Researcher: The target is a DUF3052 domain-containing protein from Pseudomonadota: MKSLLDKLGFKPGMTGWVRNRPAAFDETLNLPDTIPDGPADLILSFVTGQDEIAAALDGAMPYYARGGRLWFAYPKKSGSVPSDITRDHGWTALADAGLLAVTQIALDDDWSALRFRYRDEIARLTRKGEAGQSQAA

The starting design is a 75-residue minibinder: NEYLKRLMAAGAELIRKLPAQADDSFDGEYDMEKQYIMREYIKRYRENGGKLTEEELRQFLEIFRELYEEYLRNQ

Folding the sequences together gives this model.
Amino acid sequence: MKSLLDKLGFKPGMTGWVRNRPAAFDETLNLPDTIPDGPADLILSFVTGQDEIAAALDGAMPYYARGGRLWFAYPKKSGSVPSDITRDHGWTALADAGLLAVTQIALDDDWSALRFRYRDEIARLTRKGEAGQSQAA
Amino acid sequence: NEYLKRLMAAGAELIRKLPAQADDSFDGEYDMEKQYIMREYIKRYRENGGKLTEEELRQFLEIFRELYEEYLRNQ
Repeated sequence: MKSLLDKLGFKPGMTGWVRNRPAAFDETLNLPDTIPDGPADLILSFVTGQDEIAAALDGAMPYYARGGRLWFAYPKKSGSVPSDITRDHGWTALADAGLLAVTQIALDDDWSALRFRYRDEIARLTRKGEAGQSQAA
Repeated sequence: NEYLKRLMAAGAELIRKLPAQADDSFDGEYDMEKQYIMREYIKRYRENGGKLTEEELRQFLEIFRELYEEYLRNQ
């Protein structure tokens, strides 16, 4: 079974930053929880309500390394933590900043996480150097 | 022309079906990035007079296969 750090894509040599980590994750998400000195390769912010998301984004983005891993953890509807966030609802602050939700994982029975990327960080979406187009006959 | 038209319609239908498979109890990894890529190629097809480049078509077919396999695994 993959560890939570493996699910998040944390690899040896990366700098990580976890924000508002619930105590249940102290061992399984054992990453620094203080503001880093510079950009972090992986940032995981726990949010409980939609009213927290814009501030969480504002706090994380000065430390986001382009091409890095930007994660937000939020309560599952099936879990024990009440929330007005779902996978598909509550993320307008990130959408307005140009960030797309690209991956969902489960952290445990109470929490899911979404990874966000800028559109131009998704290599298959960029069209560069093309000389022509295929045409249906 | 008719082949691409049917292929784009099949891609749009597949994208419509996928979100329902990753509900709140899902313990796996749900990849949304490929869906964005497929939507972009469908948009290009529609905006460019029913055309995709050879490379775009190759990419579309690969992504279609990957999403369809994901759809089948989660039935």

How does it sit?

Modeller: All structures and outcomes here are computed, not measured, with each substitution judged by how its predicted interface scores. The binder's Asp24, in helix 1, nestles against the target's Lys76–Ser78 loop. Binder residues Tyr30, Met32 and Glu33 make backbone hydrogen bonds to a target strand at Val102 and Gln104. Along binder helix 2, Tyr36 meets the target's Leu100, and Ile37 its Ile122, Arg124 and Leu125.

Researcher: What happens with Asp24 to Arg, Glu29 to Lys and Glu56 to Lys in the binder?

Modeller: The candidate scores far below the start, with no reliable placement. Asp24 hydrogen-bonded to the target's Lys77 and Ser78, and Glu29 lay against its Thr103 and Ile105. Arginine probably suits that lysine-bearing loop poorly, but the three charge reversals cannot be separated.

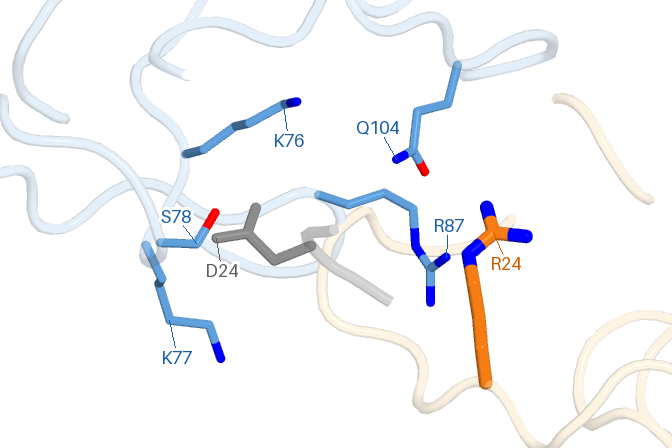
Asp24 to Arg, overlaid on the earlier pose near Lys76, Lys77 and Ser78, with the old side chain gray, the new one orange and target residues blue. Here and below, any dashes link polar atoms that lie close in one sampled model; some don't hold up in repeat predictions, and the text doesn't count them.

Researcher: And Tyr41 to Phe with Arg44 to Glu?

Modeller: Predicted affinity increases, making this the current lead. Tyr41 only grazed the target's Arg124, whereas Phe41 rests on its Leu125. Replacing Arg44 removes a positive charge beside the target's Arg127. Either change could help, although the pose shifts and binder Glu40 loses its salt bridge to target Arg119.

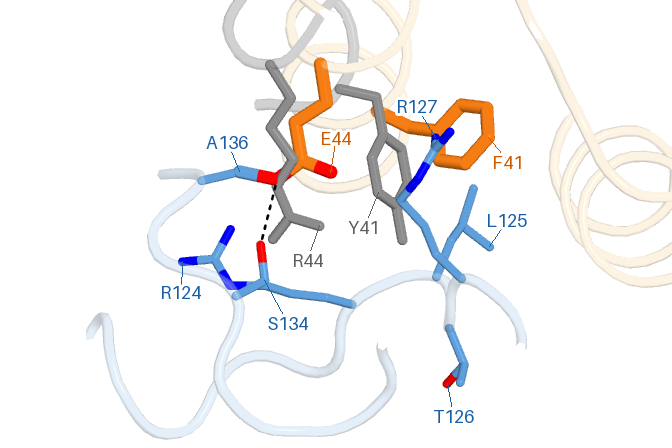
Tyr41 to Phe and Arg44 to Glu near target Arg124, Leu125 and Arg127.

Researcher: On that lead, what about Asp27 to Glu and Tyr30 to Arg?

Modeller: Predicted affinity decreases sharply. Binder position 27 switches its salt bridge from the target's Lys7 to Lys76, and approaches its negative Asp109. Arg30 keeps the backbone bond to target Gln104, but puts a positive charge beside target Arg87, where the tyrosine used to pack. Both repulsions may contribute.

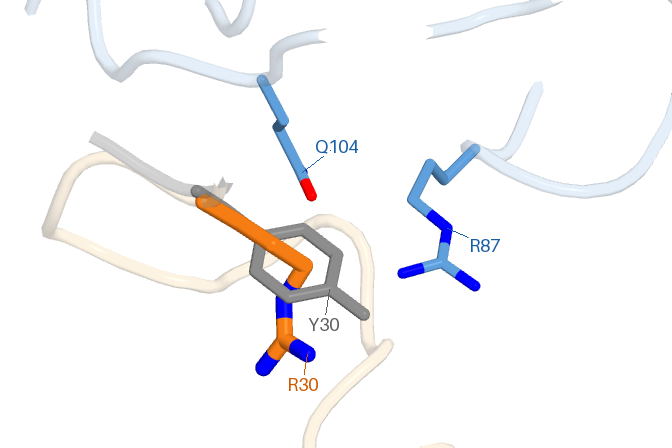
Tyr30 to Arg beside target Arg87 and Gln104.

Researcher: What does Asp24 to Glu do alone?

Modeller: It scores below the current lead. Glu24 keeps the charge but loses the hydrogen bonds to the target backbone at Lys77 and Ser78. From this position, the longer side chain apparently fits the loop less well.

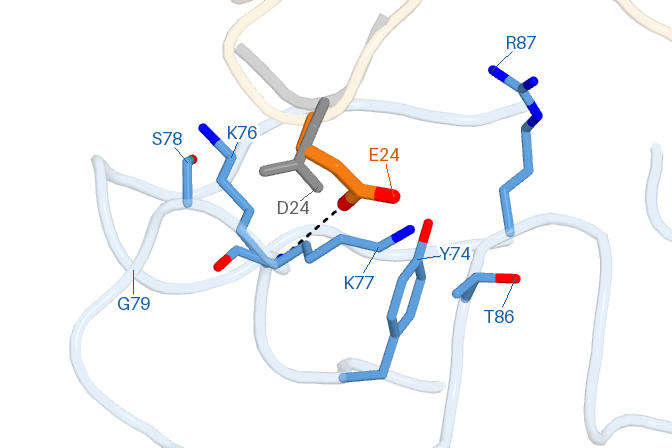
Asp24 to Glu near target Lys77, Ser78, Thr86 and Arg87.

Researcher: How about Pro19 to Lys?

Modeller: This candidate scores above the current lead and replaces it. Proline only brushed the target's Arg87, while lysine reaches its Asp88. That new salt bridge plausibly outweighs binder Asp24's lost packing against target Ser78.

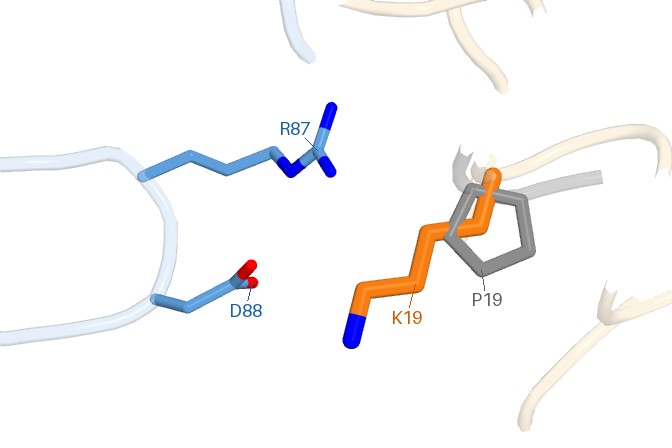
Pro19 to Lys beside target Arg87 and Asp88.

Researcher: Suppose Asp24 to Glu comes with Tyr45 to Ala and Ile63 to Glu?

Modeller: Predicted affinity decreases greatly, and the binder's placement is uncertain. Only Asp24 had steady target contacts, and lengthening it was already unfavorable. Losing the bulky Tyr45 and Ile63 might also disturb the binder's fold.

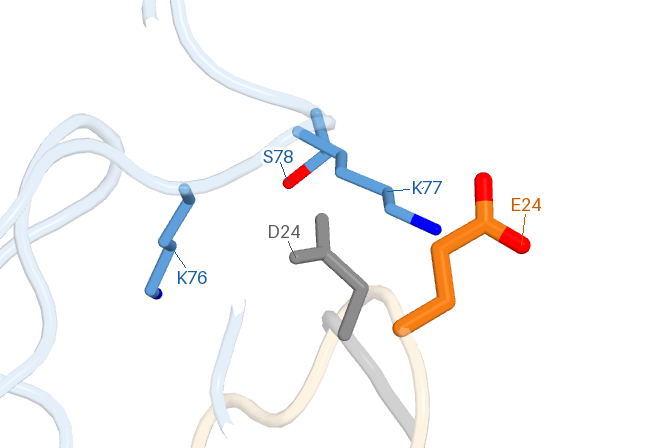
Asp24 to Glu near target Lys76, Lys77 and Ser78.

Researcher: What of Arg6 to Glu, Phe26 to Glu and Glu70 to Asp?

Modeller: Together they score below the current lead. Phe26 hardly engaged the target, whereas Glu26 hydrogen-bonds to its Lys77 and Ser78. However, binder Asp24 loses contacts with that loop, so one acid seems to displace another. Binder positions 6 and 70 have no lasting target contact before or after.

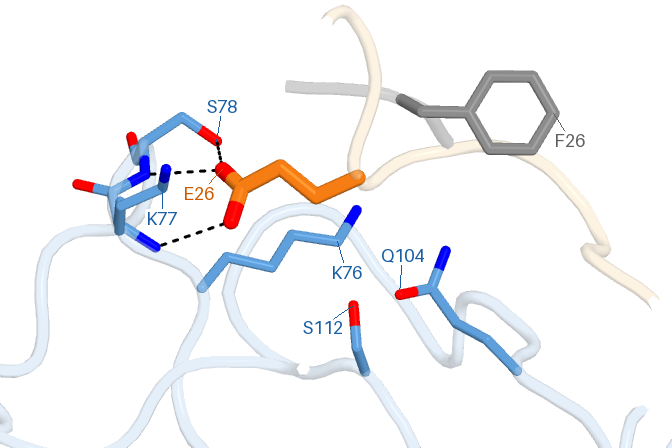
Phe26 to Glu near target Lys76, Lys77 and Ser78, with the old binder overlaid on the new pose.

Researcher: And Phe26 to Glu with Ile37 to Gln and Ile63 to Glu?

Modeller: That scores far below the current lead, without a dependable pose. Ile37 had rested on the target's Ile122, while the other two made little contact. Turning three hydrophobic side chains polar could weaken the interface or the fold.

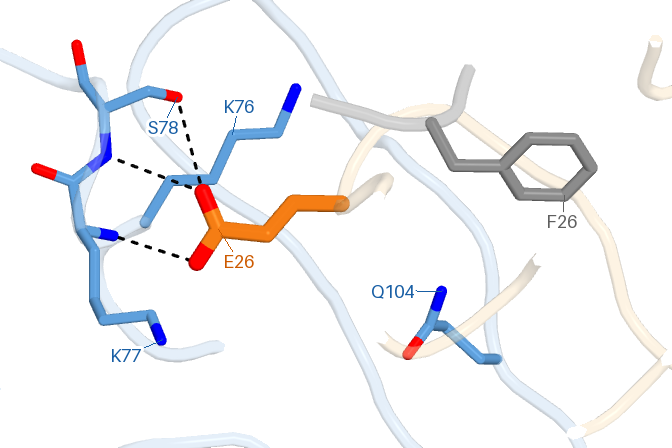
Phe26 to Glu near target Lys76, Lys77, Ser78 and Gln104.

Researcher: What about Phe26 to Glu by itself?

Modeller: Predicted affinity decreases. The pose shifts, Glu26 takes over Asp24's contacts with the target's Lys76 and Lys77, and binder Asp27 pairs with that same Lys76. In this background, the new contacts apparently do not repay what is lost.

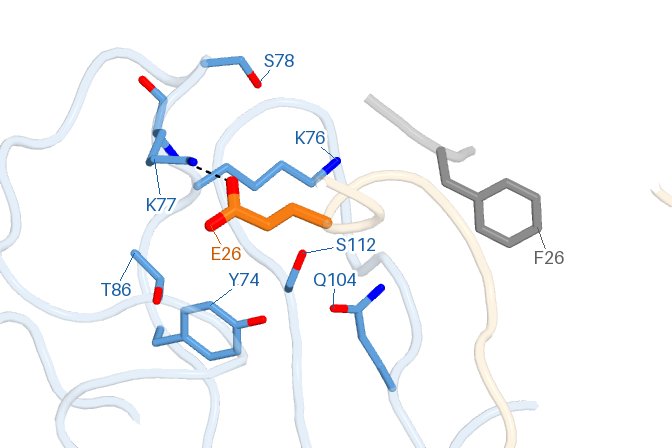
Phe26 to Glu near target Lys76, Lys77 and Ser112, with the old binder overlaid on the new pose.

Researcher: How do Phe26 to Tyr, Asp31 to Asn and Phe41 to Asp fare?

Modeller: They score below the current lead. Binder positions 26 and 31 still only skim the target, while Asp41 gains a salt bridge to its Arg124. These contacts do not explain the decline.

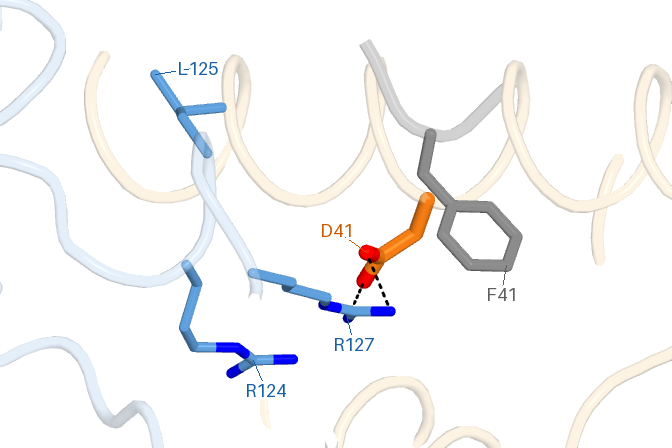
Phe41 to Asp near target Arg124, Leu125 and Arg127.

Researcher: What follows from Met32 to Ser, Glu40 to Leu and Lys51 to Met?

Modeller: A large decrease in predicted affinity, with no trustworthy placement. Met32 lay along the target strand from Ala101 to Gln104, a surface that little serine could hardly cover. Binder Glu40 and Lys51 made little or no contact, so losing Met32 is the likeliest cause, though it is not isolated.

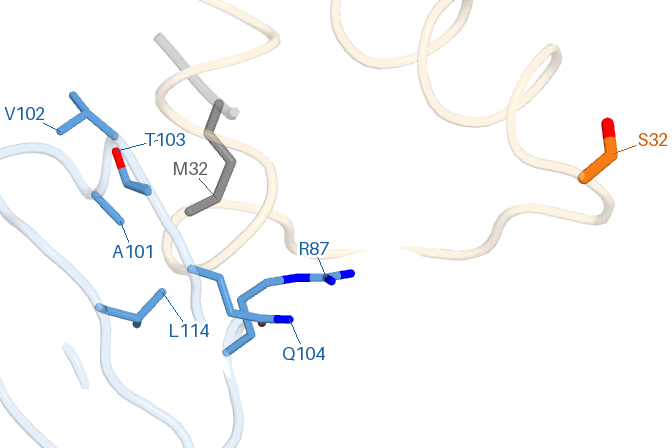
Met32 to Ser, overlaid on the earlier pose beside target Ala101 through Gln104.

Researcher: And Met32 to Glu, Tyr36 to Trp and Glu44 to Tyr?

Modeller: The candidate scores far below the current lead, and its pose is unresolved. It puts a charge where methionine packed, enlarges the ring facing target Leu100, and removes the salt bridge that Glu44 makes to target Arg124 in the lead. Any of these could hurt.

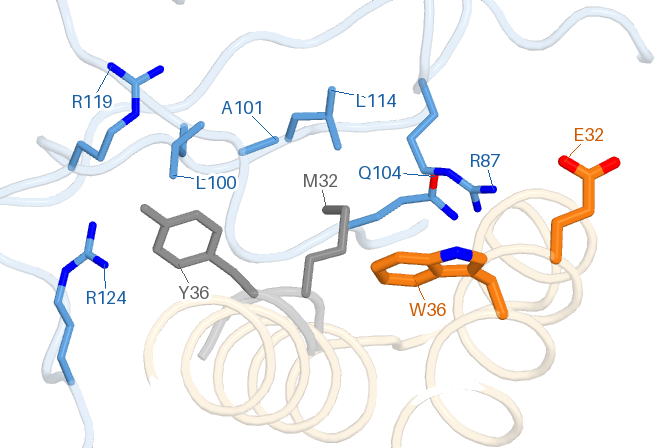
Met32 to Glu and Tyr36 to Trp, overlaid on the earlier pose near target Leu100, Ala101 and Gln104.

Researcher: What about Phe26 to Glu, Gly28 to Leu and Tyr68 to Lys?

Modeller: Predicted affinity increases, and all three enter the current lead. Glu26 hydrogen-bonds to the target's Lys77 and Ser78, while binder Asp23 and Asp27 gain salt bridges to its Arg87 and Lys76, respectively. Binder Lys19 loses its bridge to target Asp88. Since Glu26 alone was unfavorable, the gain seems to need one or both companions. Leucine might restrict the binder loop's flexibility, but Leu28 only grazes target Gln104 and Lys68 has no steady partner, so the contacts leave the cause open.

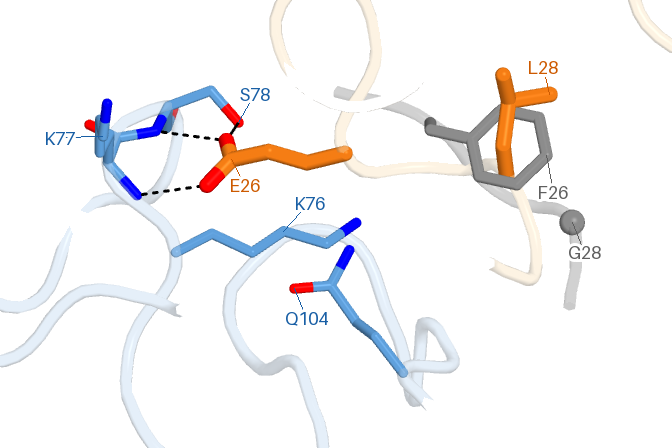
Phe26 to Glu and Gly28 to Leu near target Lys76, Lys77, Ser78 and Gln104.

Researcher: How about Asp23 to Trp, Glu44 to Asp and Glu56 to Ser?

Modeller: Predicted affinity decreases steeply. Trp23 gives up the salt bridge to target Arg87, and Ser56 trades one with target Arg127 for contact with its Thr126. Asp44 still pairs with the target's Arg124 but sits near its negative Glu130. Poorer charge matching is a reasonable explanation.

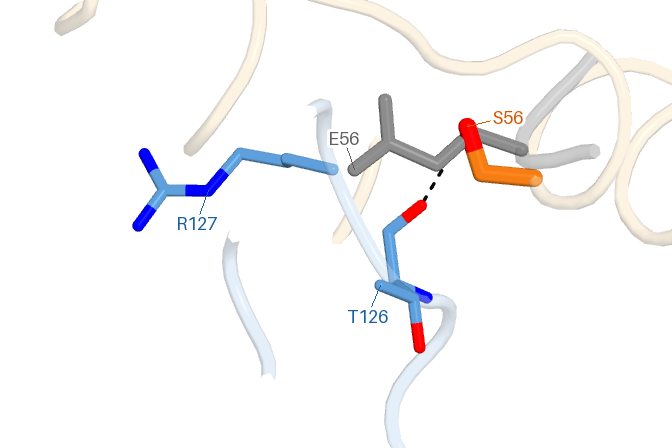
Glu56 to Ser near target Thr126 and Arg127, with the old binder overlaid on the new pose.

Researcher: What does Ile63 to Glu do on its own?

Modeller: It scores about level with the current lead and is not kept. A marginal contact with target Leu125 disappears and the pose shifts. Binder Glu40 regains its bridge to target Arg119 while Met32 and Tyr36 lose some packing, so gains and losses may cancel.

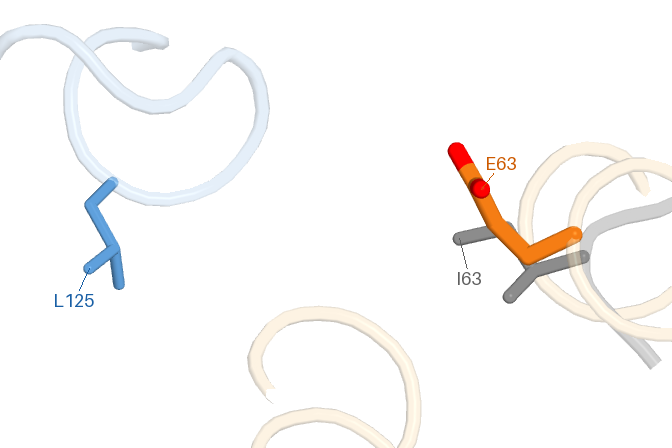
Ile63 to Glu beside target Leu125.

Researcher: And Lys17 to Leu with Ile37 to Gln?

Modeller: This pair scores far below the current lead. Gln37 keeps contact with the target's Ile122 and hydrogen-bonds to its Ala123 backbone, but loses isoleucine's packing against Ala123 and Leu125. That loss may matter, as may an indirect effect of binder position 17, which makes no steady contact.

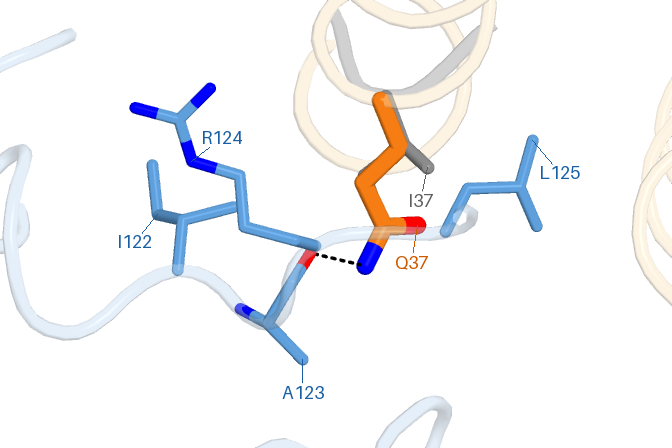
Ile37 to Gln near target Ile122, Ala123 and Leu125.

Researcher: What about Ser25 to Asn, Ile37 to Gln and Glu62 to Arg?

Modeller: The candidate scores above the current lead and takes its place. Here Gln37 bonds to the target's Ala123 backbone while staying against both Ile122 and Leu125. Binder Phe41 and Glu44 also gain contacts with target Thr126. Asn25 has no steady partner and Arg62 merely brushes Leu125. Helix 2 may be better seated, but no single substitution can take the credit.

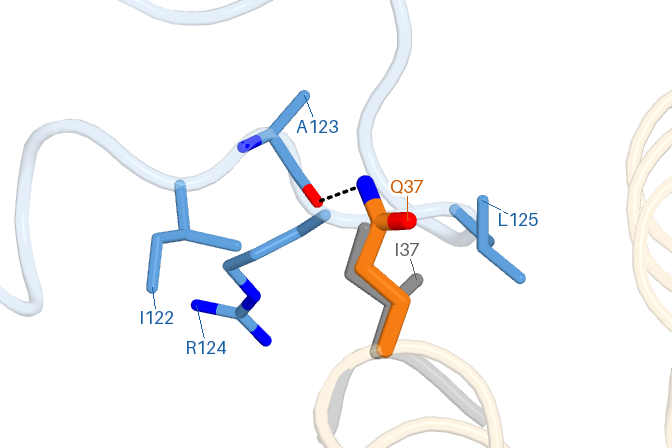
Ile37 to Gln beside target Ile122 through Leu125.

Researcher: How do Asn1 to Ser and Ile42 to Met compare?

Modeller: Predicted affinity is essentially unchanged, so the current lead stays. Neither position engages the target consistently with either side chain.

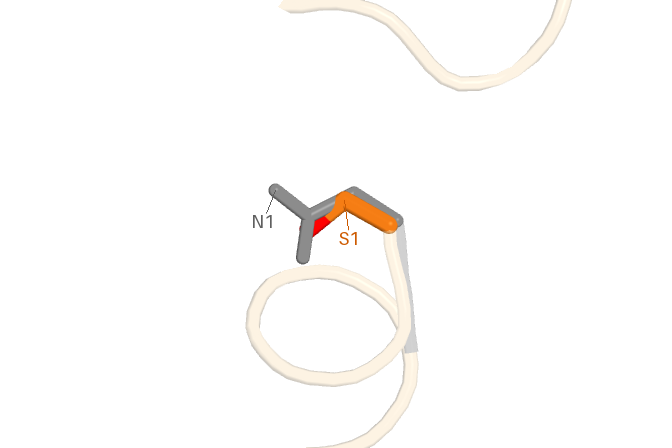
Asn1 to Ser, with no target residue close enough to draw.

Researcher: And Ala20 to Lys?

Modeller: It scores about the same and is not adopted. Like the alanine, the lysine finds no lasting partner on the target.

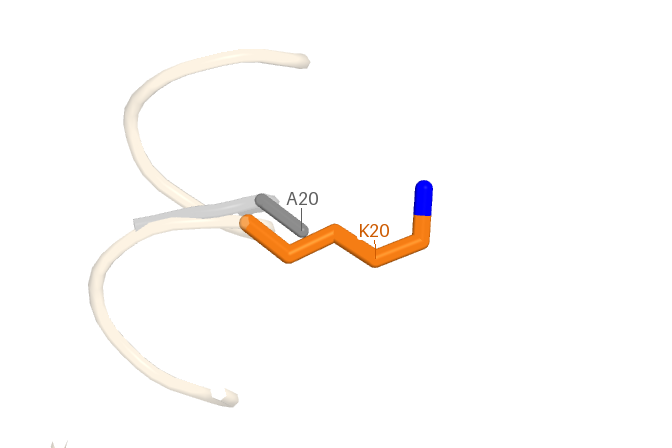
Ala20 to Lys, with no target residue near enough to show.

Researcher: Which design is best overall?

Modeller: The current lead, which scores far above the start and has a confidently predicted interface. It carries Pro19 to Lys, Ser25 to Asn, Phe26 to Glu, Gly28 to Leu, Ile37 to Gln, Tyr41 to Phe, Arg44 to Glu, Glu62 to Arg and Tyr68 to Lys.

Its sequence is: NEYLKRLMAAGAELIRKLKAQADDNEDLEYDMEKQYQMREFIKEYRENGGKLTEEELRQFLRIFRELKEEYLRNQ

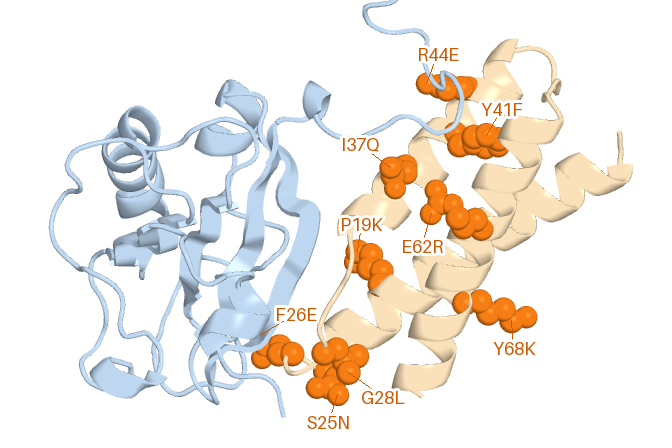
The final complex, with the target pale blue, the binder pale orange and side chains that differ from the start as orange spheres.

Researcher: What does this target want from a binder?

Modeller: The predictions favor keeping the central backbone pairing of binder Tyr30, Met32 and Glu33 with the target's Val102–Gln104 strand. Around it, they favor methionine's long nonpolar chain at 32, an acid at 33 for target Arg117, and tyrosines at 30 and 36 against target Arg87 and Leu100.

On one flank, they favor an acid placed to hydrogen-bond with the target's Lys76–Ser78 loop: binder Asp24, or Glu26 when accompanied by Leu28 and Lys68. In the best design, binder Lys19, Asp23 and Asp27 pair with target Asp88, Arg87 and Lys76, respectively. On the other flank, they favor packing against the target's Ile122 and Leu125, through binder Phe41 and either isoleucine or a well-seated glutamine at 37, with Glu44 facing target Arg124.

They argue against arginine at binder positions 24, 30 and 44, near the target's positive residues, and against small or charged replacements for Met32, though that evidence comes from combined substitutions. Lengthening Asp24 is unfavorable even alone. Glu26 and Gln37 each appear in both higher- and lower-scoring candidates, so an added hydrogen bond needs to be judged together with the sequence around it.